Recognition of a DUF2750 domain-containing protein by an antibody Fv

The target was a DUF2750 domain-containing protein, represented by this sequence: MDFTSVTHLHPLPKEFLLKISILKFLMYTGSLWGLYYNGWAMTSDHQDHIFPFWLTSFQAKKYAKKYWPNYTPRRITHENFQLALLPTLSRLNVLPTLYHTTQKFKLSCHQMTYLFFNQPKMV

The starting design was an antibody Fv with these heavy and light variable domains: VH: QVQLVQSGAEVKKPGASVKVSCKAFGYNFLTYEIHWVRQAPGQGLEWVGWISPPDGDTRYAQKFQGRVTMTRDTSISTAYMELSRLRSDDTAVYYCARLVGNKYFALASWGQGTMVTVSS VL: DIQMTQSPSSVSASVGDRVTIACQASQYINYALNWYQQRPGKAPQLLIYAADNLQSGVPSRFSGSGSGTDFTLTINSLQPEDFATYYCQQFYSLLRTFGGGTKLEIK

Folding the sequences together gives this model.
Amino acid sequence: MDFTSVTHLHPLPKEFLLKISILKFLMYTGSLWGLYYNGWAMTSDHQDHIFPFWLTSFQAKKYAKKYWPNYTPRRITHENFQLALLPTLSRLNVLPTLYHTTQKFKLSCHQMTYLFFNQPKMV
Amino acid sequence: QVQLVQSGAEVKKPGASVKVSCKAFGYNFLTYEIHWVRQAPGQGLEWVGWISPPDGDTRYAQKFQGRVTMTRDTSISTAYMELSRLRSDDTAVYYCARLVGNKYFALASWGQGTMVTVSS
Amino acid sequence: DIQMTQSPSSVSASVGDRVTIACQASQYINYALNWYQQRPGKAPQLLIYAADNLQSGVPSRFSGSGSGTDFTLTINSLQPEDFATYYCQQFYSLLRTFGGGTKLEIK
């Protein structure tokens, strides 16, 4: 797996690359969270359609209180994210985007699969 | 129930400007983009652009760049579209519509339309 | 910009007929296409989203299919209220574009 070959599809910020090992660990050991109200929350920015997700339900709930008051955090299992959600997002040209602290890290569905749904190296 | 209520019909002369309003009811105005779509008499739908209510960011169709300005007032849940240097071919019904991300970016709720007539 | 071409521009049909309406994108848009119905004098209404998902409240006689560049709206067993104009619209780009419309008229 060549980490650098994945980054050219959607340029990753230097800050994300510096944090990649920590973020992979948190994603592997923790739960992933979206916002749900009769369907998953999605949005747009100046460039892309966005599927926001969080590493904690607290951060997802905090965001919803400000922007999407009818939405509640819902856990996304790694299996459901990889096998159901990511293929759907890819069909619609939607970027899964990690909302972490004040930063938003856009990832292609390919980058998500390649970076986060493979087993981390144990050695 | 979601509802978008637009301002009334306008009659303008060439060279003037028009500002159409779109007041949102039944949901949190900050949540979803507002799109503007126009339809000349007997013609099809034409996308004009969109605005993001929380930050005021906009995107406009190339045809309208330089003549359209979209704004909003979040305190009264209202979006605005202003079109300047009006021409006779700007005569159309102007619709606002709410983009709903949980319907895969569909324009699911539409205003009633505002007729803008540009005549000499 | 992504151009959307609808065909035919109009179709004449009878109550009970099956009608198909085509929409073609100038580039690949996967499933990022919506269909709208507009009755005379009314605002458009969402009919089908993401190529093949029926909007709540829309009768099951409507269906959408296709992906990539070629899409079809099918109406089985036309009813009098179905005589309207139908528009496709892509959302693959943030810069939306509509097809030119297909007017469905009673024969």

All structures and outcomes described here were predicted by computation, and none was tested by experiment. Binder residues carry the prefix H: for the heavy chain or L: for the light chain, and are numbered sequentially along each chain. Residues without a prefix, such as the histidine H46, belong to the target.

The starting design sat across the target segment running from N38 to H49. CDR-H3 supplied a nonpolar centre, with H:F105 lying against M42, T43, H49 and V94, and H:Y104 against M42, T88 and L92. Nearby, H:N102 hydrogen-bonded to the backbone of Y37. CDR-H1 faced the stretch from Y67 to Y71 and reached S44 through H:E33, while H:D57 and H:R59 of CDR-H2 hydrogen-bonded to H46. The light chain met R91 with CDR-L1, and H46 to H49, L92 and N93 with CDR-L3.

Each candidate was made from the best design so far, called the reference, and compared with it. The starting design was the first reference.

Candidate 1. The variant carrying H:T58S and H:G101W was predicted to be about as good a binder as the reference. In CDR-H3, the glycine had only grazed W40 and M42, whereas the tryptophan lay against A41, M42 and T43 and hydrogen-bonded to the M42 backbone. However, H:N102 lost its hold on Y37 and G39, and H:F105 left T43, so the bulky ring probably gained its contacts at its neighbours' expense. H:58 remained at the fringe of H46. Neither substitution was kept.

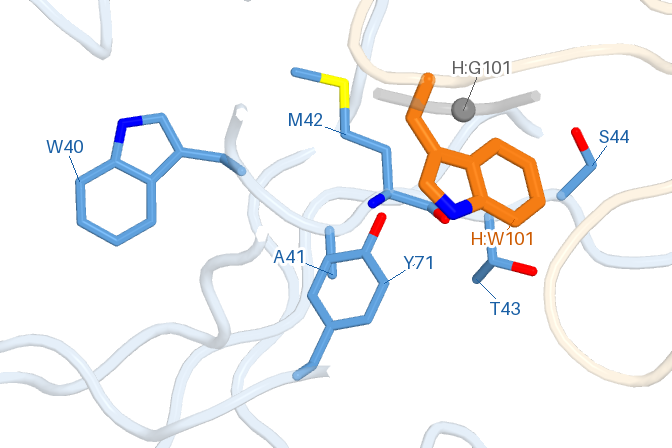
H:G101W beside A41, M42 and T43, with the old side chain in gray, the new one in orange and target residues in blue. Only one of the repeated predictions is pictured each time, with dashes for its possible hydrogen bonds; the discussion ignores those that don't recur across predictions.

Candidate 2. As a result of H:N28I and H:T31N, both in CDR-H1, predicted affinity decreased. Isoleucine at H:28 rested on P69 just as asparagine had. At H:31, asparagine preserved the contact with W68 but lacked the threonine's hydrogen bond to the Y67 backbone. That loss was a plausible cause, since polar groups of different reach and shape seldom replace one another exactly, although the two substitutions were not tested apart. The reference stood.

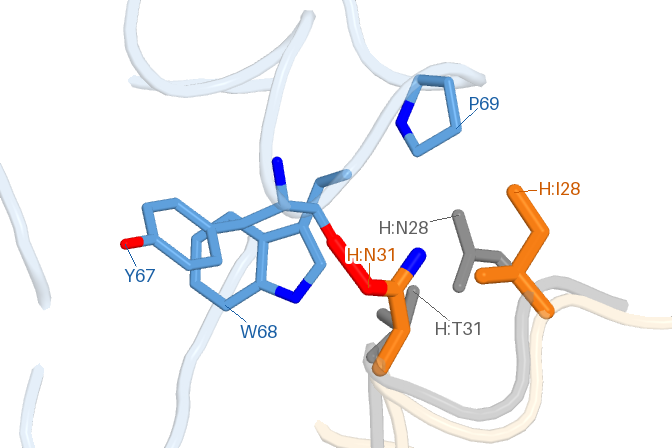
H:T31N and H:N28I with target residues Y67, W68 and P69.

Candidate 3. For H:Y104I, H:F105L and L:N30K together, modelled affinity was compromised. Both CDR-H3 substitutions exchanged an aromatic ring for a smaller branched side chain. H:I104 still reached M42 and L92 but missed T88, and H:L105 retained H49 while giving up M42, T43 and V94. In CDR-L1, the lysine bonded to the backbone of S90 instead of R91. Thinner packing at the centre was the likeliest explanation, and the candidate was set aside.

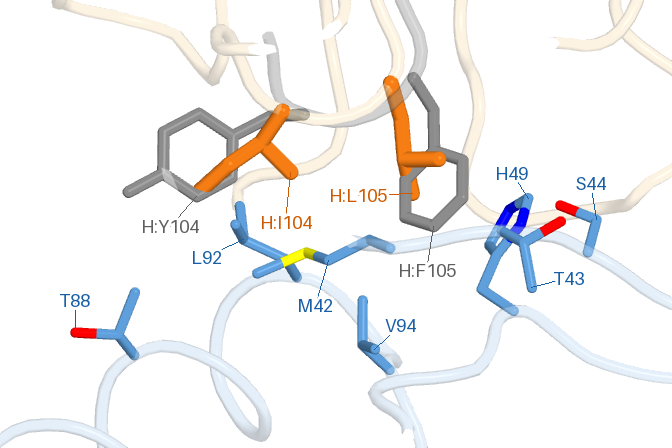
H:F105L and H:Y104I with target residues M42, T43, H49, T88, L92 and V94.

Candidate 4. The computed result for H:P54S with L:N30H was weaker binding to the target. The proline ring in CDR-H2 had rested against Y67, which the small, polar serine scarcely reached. Histidine at L:30 stayed against R91 but lacked the asparagine's hydrogen bond to its backbone. Either loss could have mattered, and a new bond from H:D57 to the H46 backbone apparently did not compensate. Both substitutions were dropped.

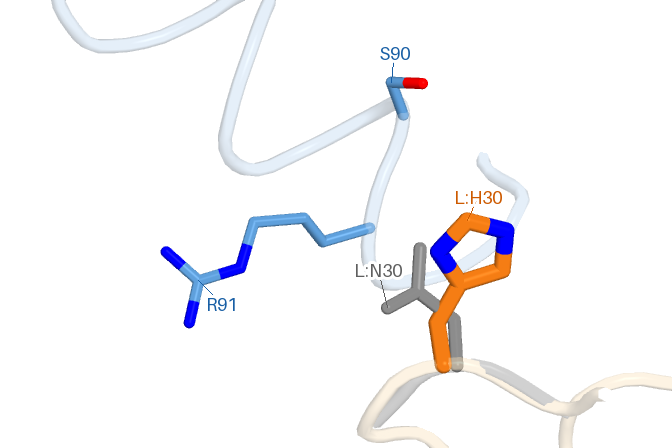
L:N30H with target residues S90 and R91.

Candidate 5. The variant with H:Y32F and L:R96Y was predicted to be a better binder than the reference. In CDR-L3, the arginine had made only marginal contact with H49, and the tyrosine settled against it. An aromatic ring can offer histidine a broad face with less flexibility than arginine, which may have helped. Removing the hydroxyl at H:32 cost the hydrogen bond to Y71, and L:N30 lost its bond to the R91 backbone, while H:E33 gained one to T43. The benefit could not be assigned to either substitution alone, and both passed into the new reference.

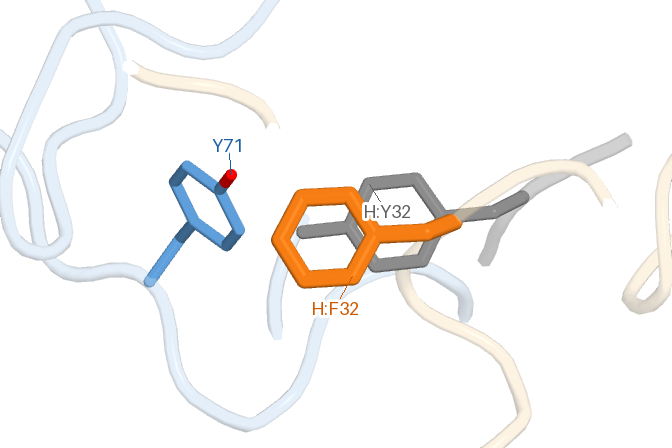
H:Y32F with target residue Y71.

Candidate 6. With H:Y104F, H:F105V and L:N30M, predicted affinity fell sharply. The complex could not be modelled reliably, so no new contacts were available to explain the result. In the reference, the two CDR-H3 rings had covered the surface around M42, and L:N30 had lain against R91. Valine was probably too short to replace phenylalanine, but this remained a chemical conjecture. The reference was retained.

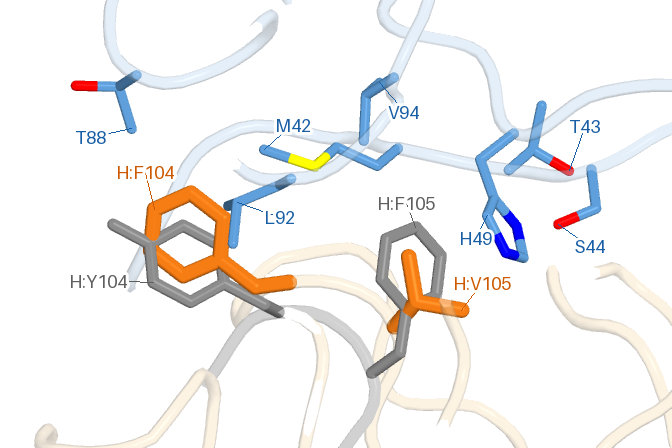
H:Y104F and H:F105V with target residues M42, T43, H49, T88, L92 and V94.

Candidate 7. For H:L30R and H:R59K, modelled affinity was essentially unaltered. H:30 lay at the edge of the interface, where leucine and arginine alike only brushed K66 and Y67. Lysine at H:59 preserved the hydrogen bond to the H46 backbone, suggesting that either long, basic side chain could serve there. Neither substitution was carried forward.

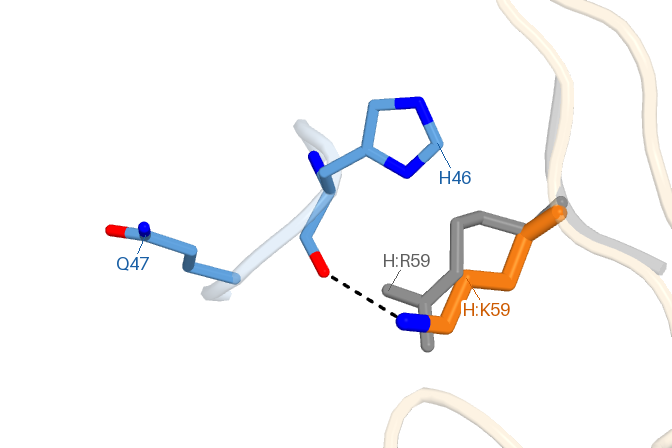
H:R59K with target residues H46 and Q47.

Candidate 8. The computed result for H:N28T with H:F105L was much weaker binding. Threonine maintained the contact with P69. Leucine reached M42, T43 and H49 this time but fell short of V94, and L:Y96 came away from H49. The contact changes thus pointed to H:105, where the flat phenylalanine ring may have both filled the site and supported the adjacent light-chain packing. The pair was discarded.

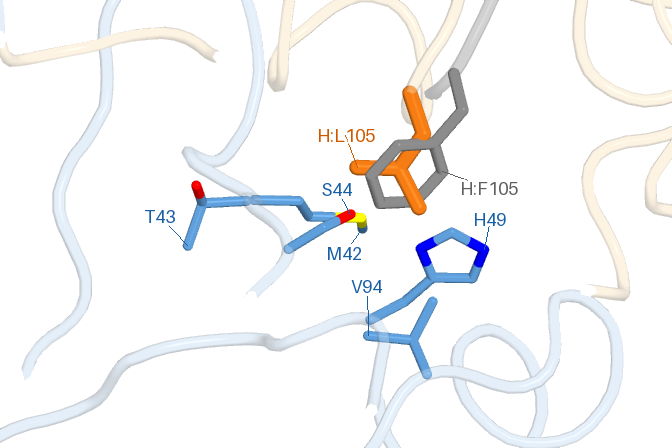
H:F105L with target residues M42, T43, H49 and V94.

Candidate 9. The variant bearing H:L30S and H:T31A was expected to bind about as well as the reference. Serine gave up the leucine's glancing approach to K66 and Y67. H:T31 had rested on Y71 in this reference, whereas the alanine made a hydrogen bond to W68 through its own backbone. Such a bond needs no particular side chain, which may explain why this part of CDR-H1 tolerated smaller residues. The reference did not change.

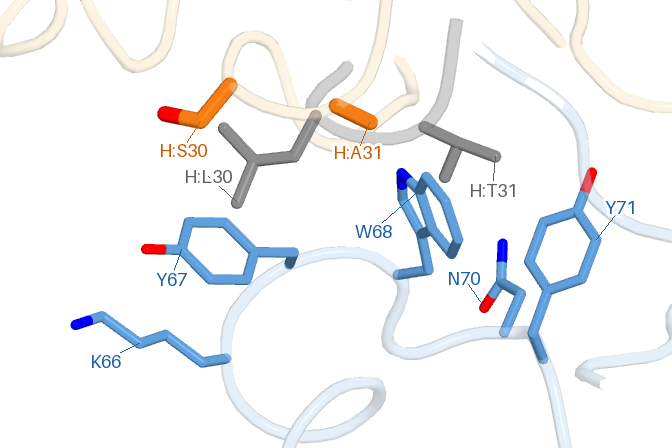
H:T31A and H:L30S with target residues K66, Y67, W68 and Y71.

Candidate 10. As a result of H:D57S and L:A50V, predicted affinity decreased steeply. H:D57 had only a tenuous contact with H46 in this reference, and serine had no stable contact at all. In CDR-L2, valine pressed against L92, which alanine had hardly reached. The backbone-to-backbone hydrogen bond between L:Y31 and R91 disappeared, although L:N30 regained its bond to the R91 backbone. The added bulk may have displaced CDR-L1, but the contacts did not fully explain so large a loss. Neither substitution was kept.

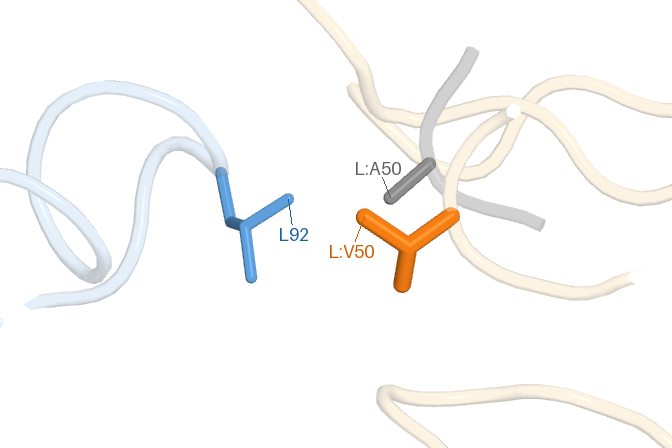
L:A50V with target residue L92.

Candidate 11. For H:D57E, H:N102R and H:Y104E together, modelled affinity was improved. H:N102 had sat against N38 and G39, but the arginine occupied a different site, among A41, W68 and Y71. It hydrogen-bonded to T43 and the M42 backbone, while its own backbone bonded to Y71 and to the backbone of M42. Arginine seemed well suited here, having a long stem to lay against nonpolar surfaces and a tip rich in hydrogen-bond donors. The longer acid at H:57 bonded to H46, and CDR-H1 gained contacts with P69 and N70. In contrast, H:E104 surrendered all the tyrosine's packing, and H:E33 lost its bond to T43. Although the arginine made the most conspicuous gains, its contribution was not isolated. All three substitutions entered the new reference.

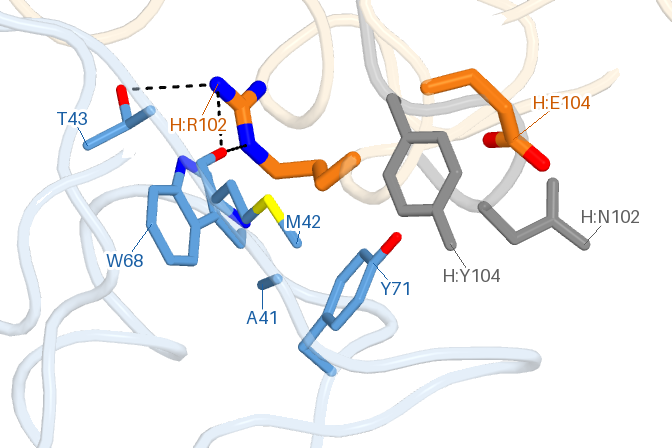
H:N102R and H:Y104E with target residues A41, M42, T43, W68 and Y71, the old binder being laid onto the new pose.

Candidate 12. The computed result for H:E57D, H:R102N and H:E104I was far weaker binding. Asparagine returned to N38 and G39, abandoning the arginine's network around M42 and Y71. Isoleucine restored nonpolar contact with M42 and L92, and aspartate both bonded to H46 and lay against it. Since those two positions gained contacts, removal of the arginine was the most plausible cause, perhaps compounded by the loss of a salt bridge between L:D52 and R91. Candidate 11 remained the reference.

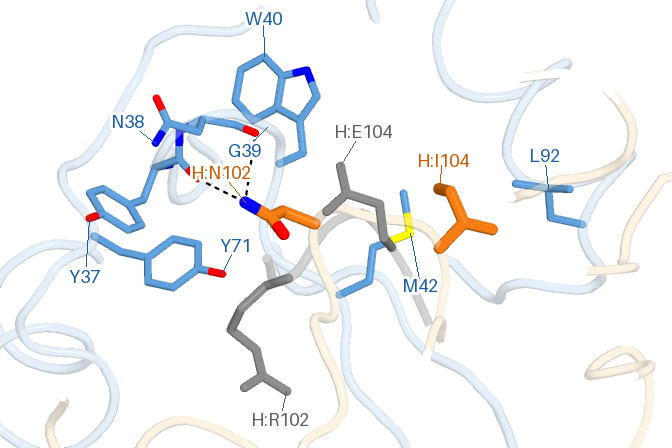
H:R102N and H:E104I with target residues N38, G39, M42, Y71 and L92.

Candidate 13. The variant with H:S52K and H:E57D, both in CDR-H2, was predicted to be a better binder than the reference. The serine had made no lasting contact, whereas lysine was long enough to donate a hydrogen bond to the S44 backbone. Aspartate kept the bond to H46 and added close packing against it. H:E33 also bonded to T43 and the backbone of H:T58 to H46, although bonds from H:R59 to the D45 backbone and from L:N30 to the R91 backbone were lost. Together the substitutions appeared to fit the loop from T43 to H46 more closely, and this candidate became the reference.

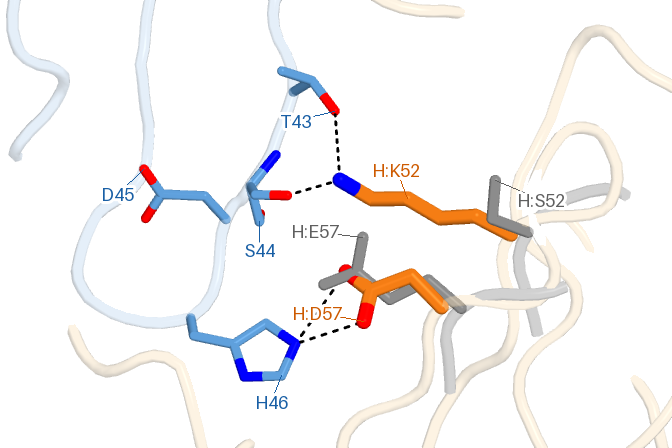
H:E57D and H:S52K with target residues T43, S44, D45 and H46.

Candidate 14. With H:K103I, H:F105L and L:N30D, predicted affinity dropped greatly. H:K103 had lain against N38 and G39, while the isoleucine turned to M42 and L92. Leucine at H:105 held only H49, and aspartate at L:30 stayed against R91 but lost the bond to the S90 backbone. Although itself unchanged, H:R102 lost its packing on A41 and its hydrogen bonds to M42. This suggested a wider disturbance of CDR-H3, which new contacts from H:F32 and H:W50 did not offset. The candidate was rejected.

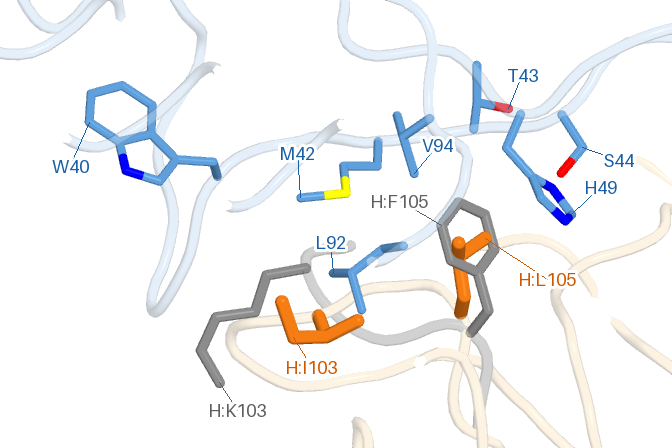
H:F105L and H:K103I with target residues M42, T43, H49, L92 and V94.

Candidate 15. For H:T31P and L:F91Q, modelled affinity was compromised. Proline fitted against W68, P69 and Y71 but, having no donor group, could not reproduce the threonine's hydrogen bond to the P69 backbone. In CDR-L3, glutamine retained the main-chain bond to H49 but lost the phenylalanine's nonpolar contact with L92. H:R102 also lost its bond to Y71, while L:Y96 gained contact with H49. Either substitution could have been responsible, and neither was adopted.

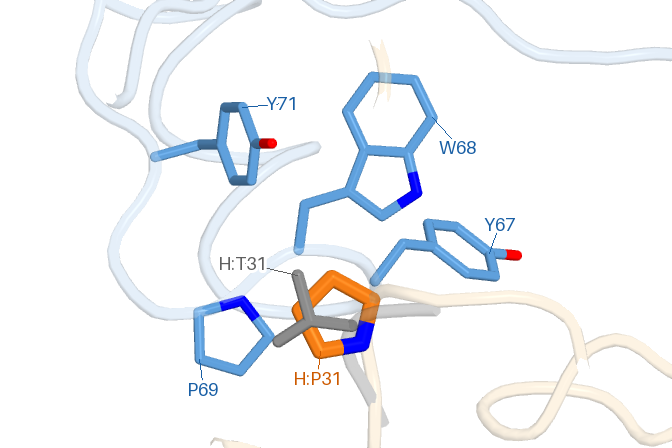
H:T31P with target residues Y67, W68, P69 and Y71.

Candidate 16. The computed result for H:R102F with L:L94Y was weaker binding to the target. Phenylalanine touched only G39, leaving the arginine's site, so bulk without hydrogen-bond donors seemed insufficient at H:102. In CDR-L3, tyrosine gained a bond to the H46 backbone and kept H46 and Q47, but lost the leucine's contacts with D48 and H49. H:T31 also withdrew from W68, and H:K103 from N38 and G39. The reference stood.

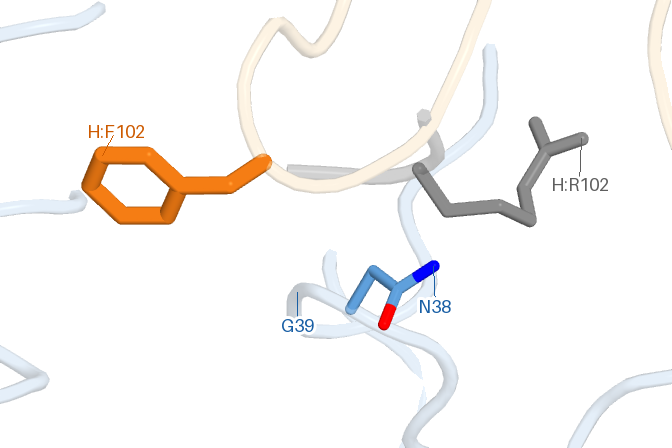
H:R102F with target residues N38 and G39, the old binder being laid onto the new pose.

The best design overall was candidate 13, which had a confidently modelled interface and was predicted to bind far better than the starting design. It carried H:Y32F, H:S52K, H:N102R, H:Y104E and L:R96Y, with H:57 restored to aspartate.

Its sequence was: VH: QVQLVQSGAEVKKPGASVKVSCKAFGYNFLTFEIHWVRQAPGQGLEWVGWIKPPDGDTRYAQKFQGRVTMTRDTSISTAYMELSRLRSDDTAVYYCARLVGRKEFALASWGQGTMVTVSS VL: DIQMTQSPSSVSASVGDRVTIACQASQYINYALNWYQQRPGKAPQLLIYAADNLQSGVPSRFSGSGSGTDFTLTINSLQPEDFATYYCQQFYSLLYTFGGGTKLEIK

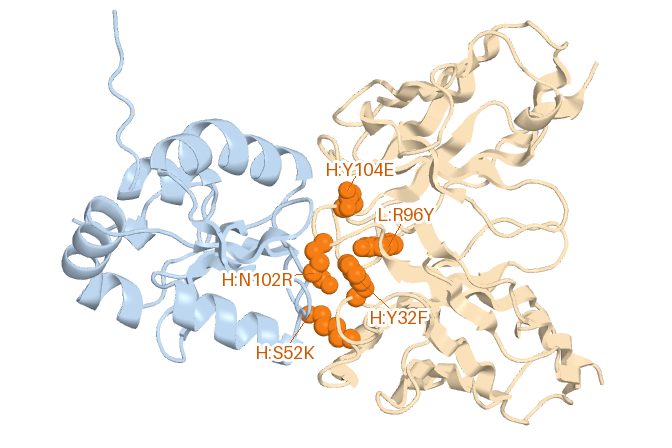
The whole final complex, with the target in pale blue, the binder in pale orange and side chains that differ from the start as orange spheres.

Against this target, the predictions favored a binder anchored by two CDR-H3 residues. One was arginine at H:102, lying against A41, W68 and Y71 and hydrogen-bonding to M42 and T43. The other was phenylalanine at H:105, spanning M42, T43, H49 and V94. Around them, the preferred design offered polar partners to the loop from T43 to H46 through H:E33, H:K52 and H:D57. Its light chain held R91 through the backbone of L:Y31 and the charge of L:D52, and supplied nonpolar side chains at L:91 and L:94. There appeared to be more latitude at H:30 and H:59, and the ring at H:104 was dispensable in designs carrying H:R102.

The predictions disfavored every candidate that put a smaller aliphatic residue at H:105 or removed the arginine from H:102, although these substitutions always came with others. They also argued against adding bulk for the sake of a local contact when established hydrogen bonds to the target backbone were lost in exchange.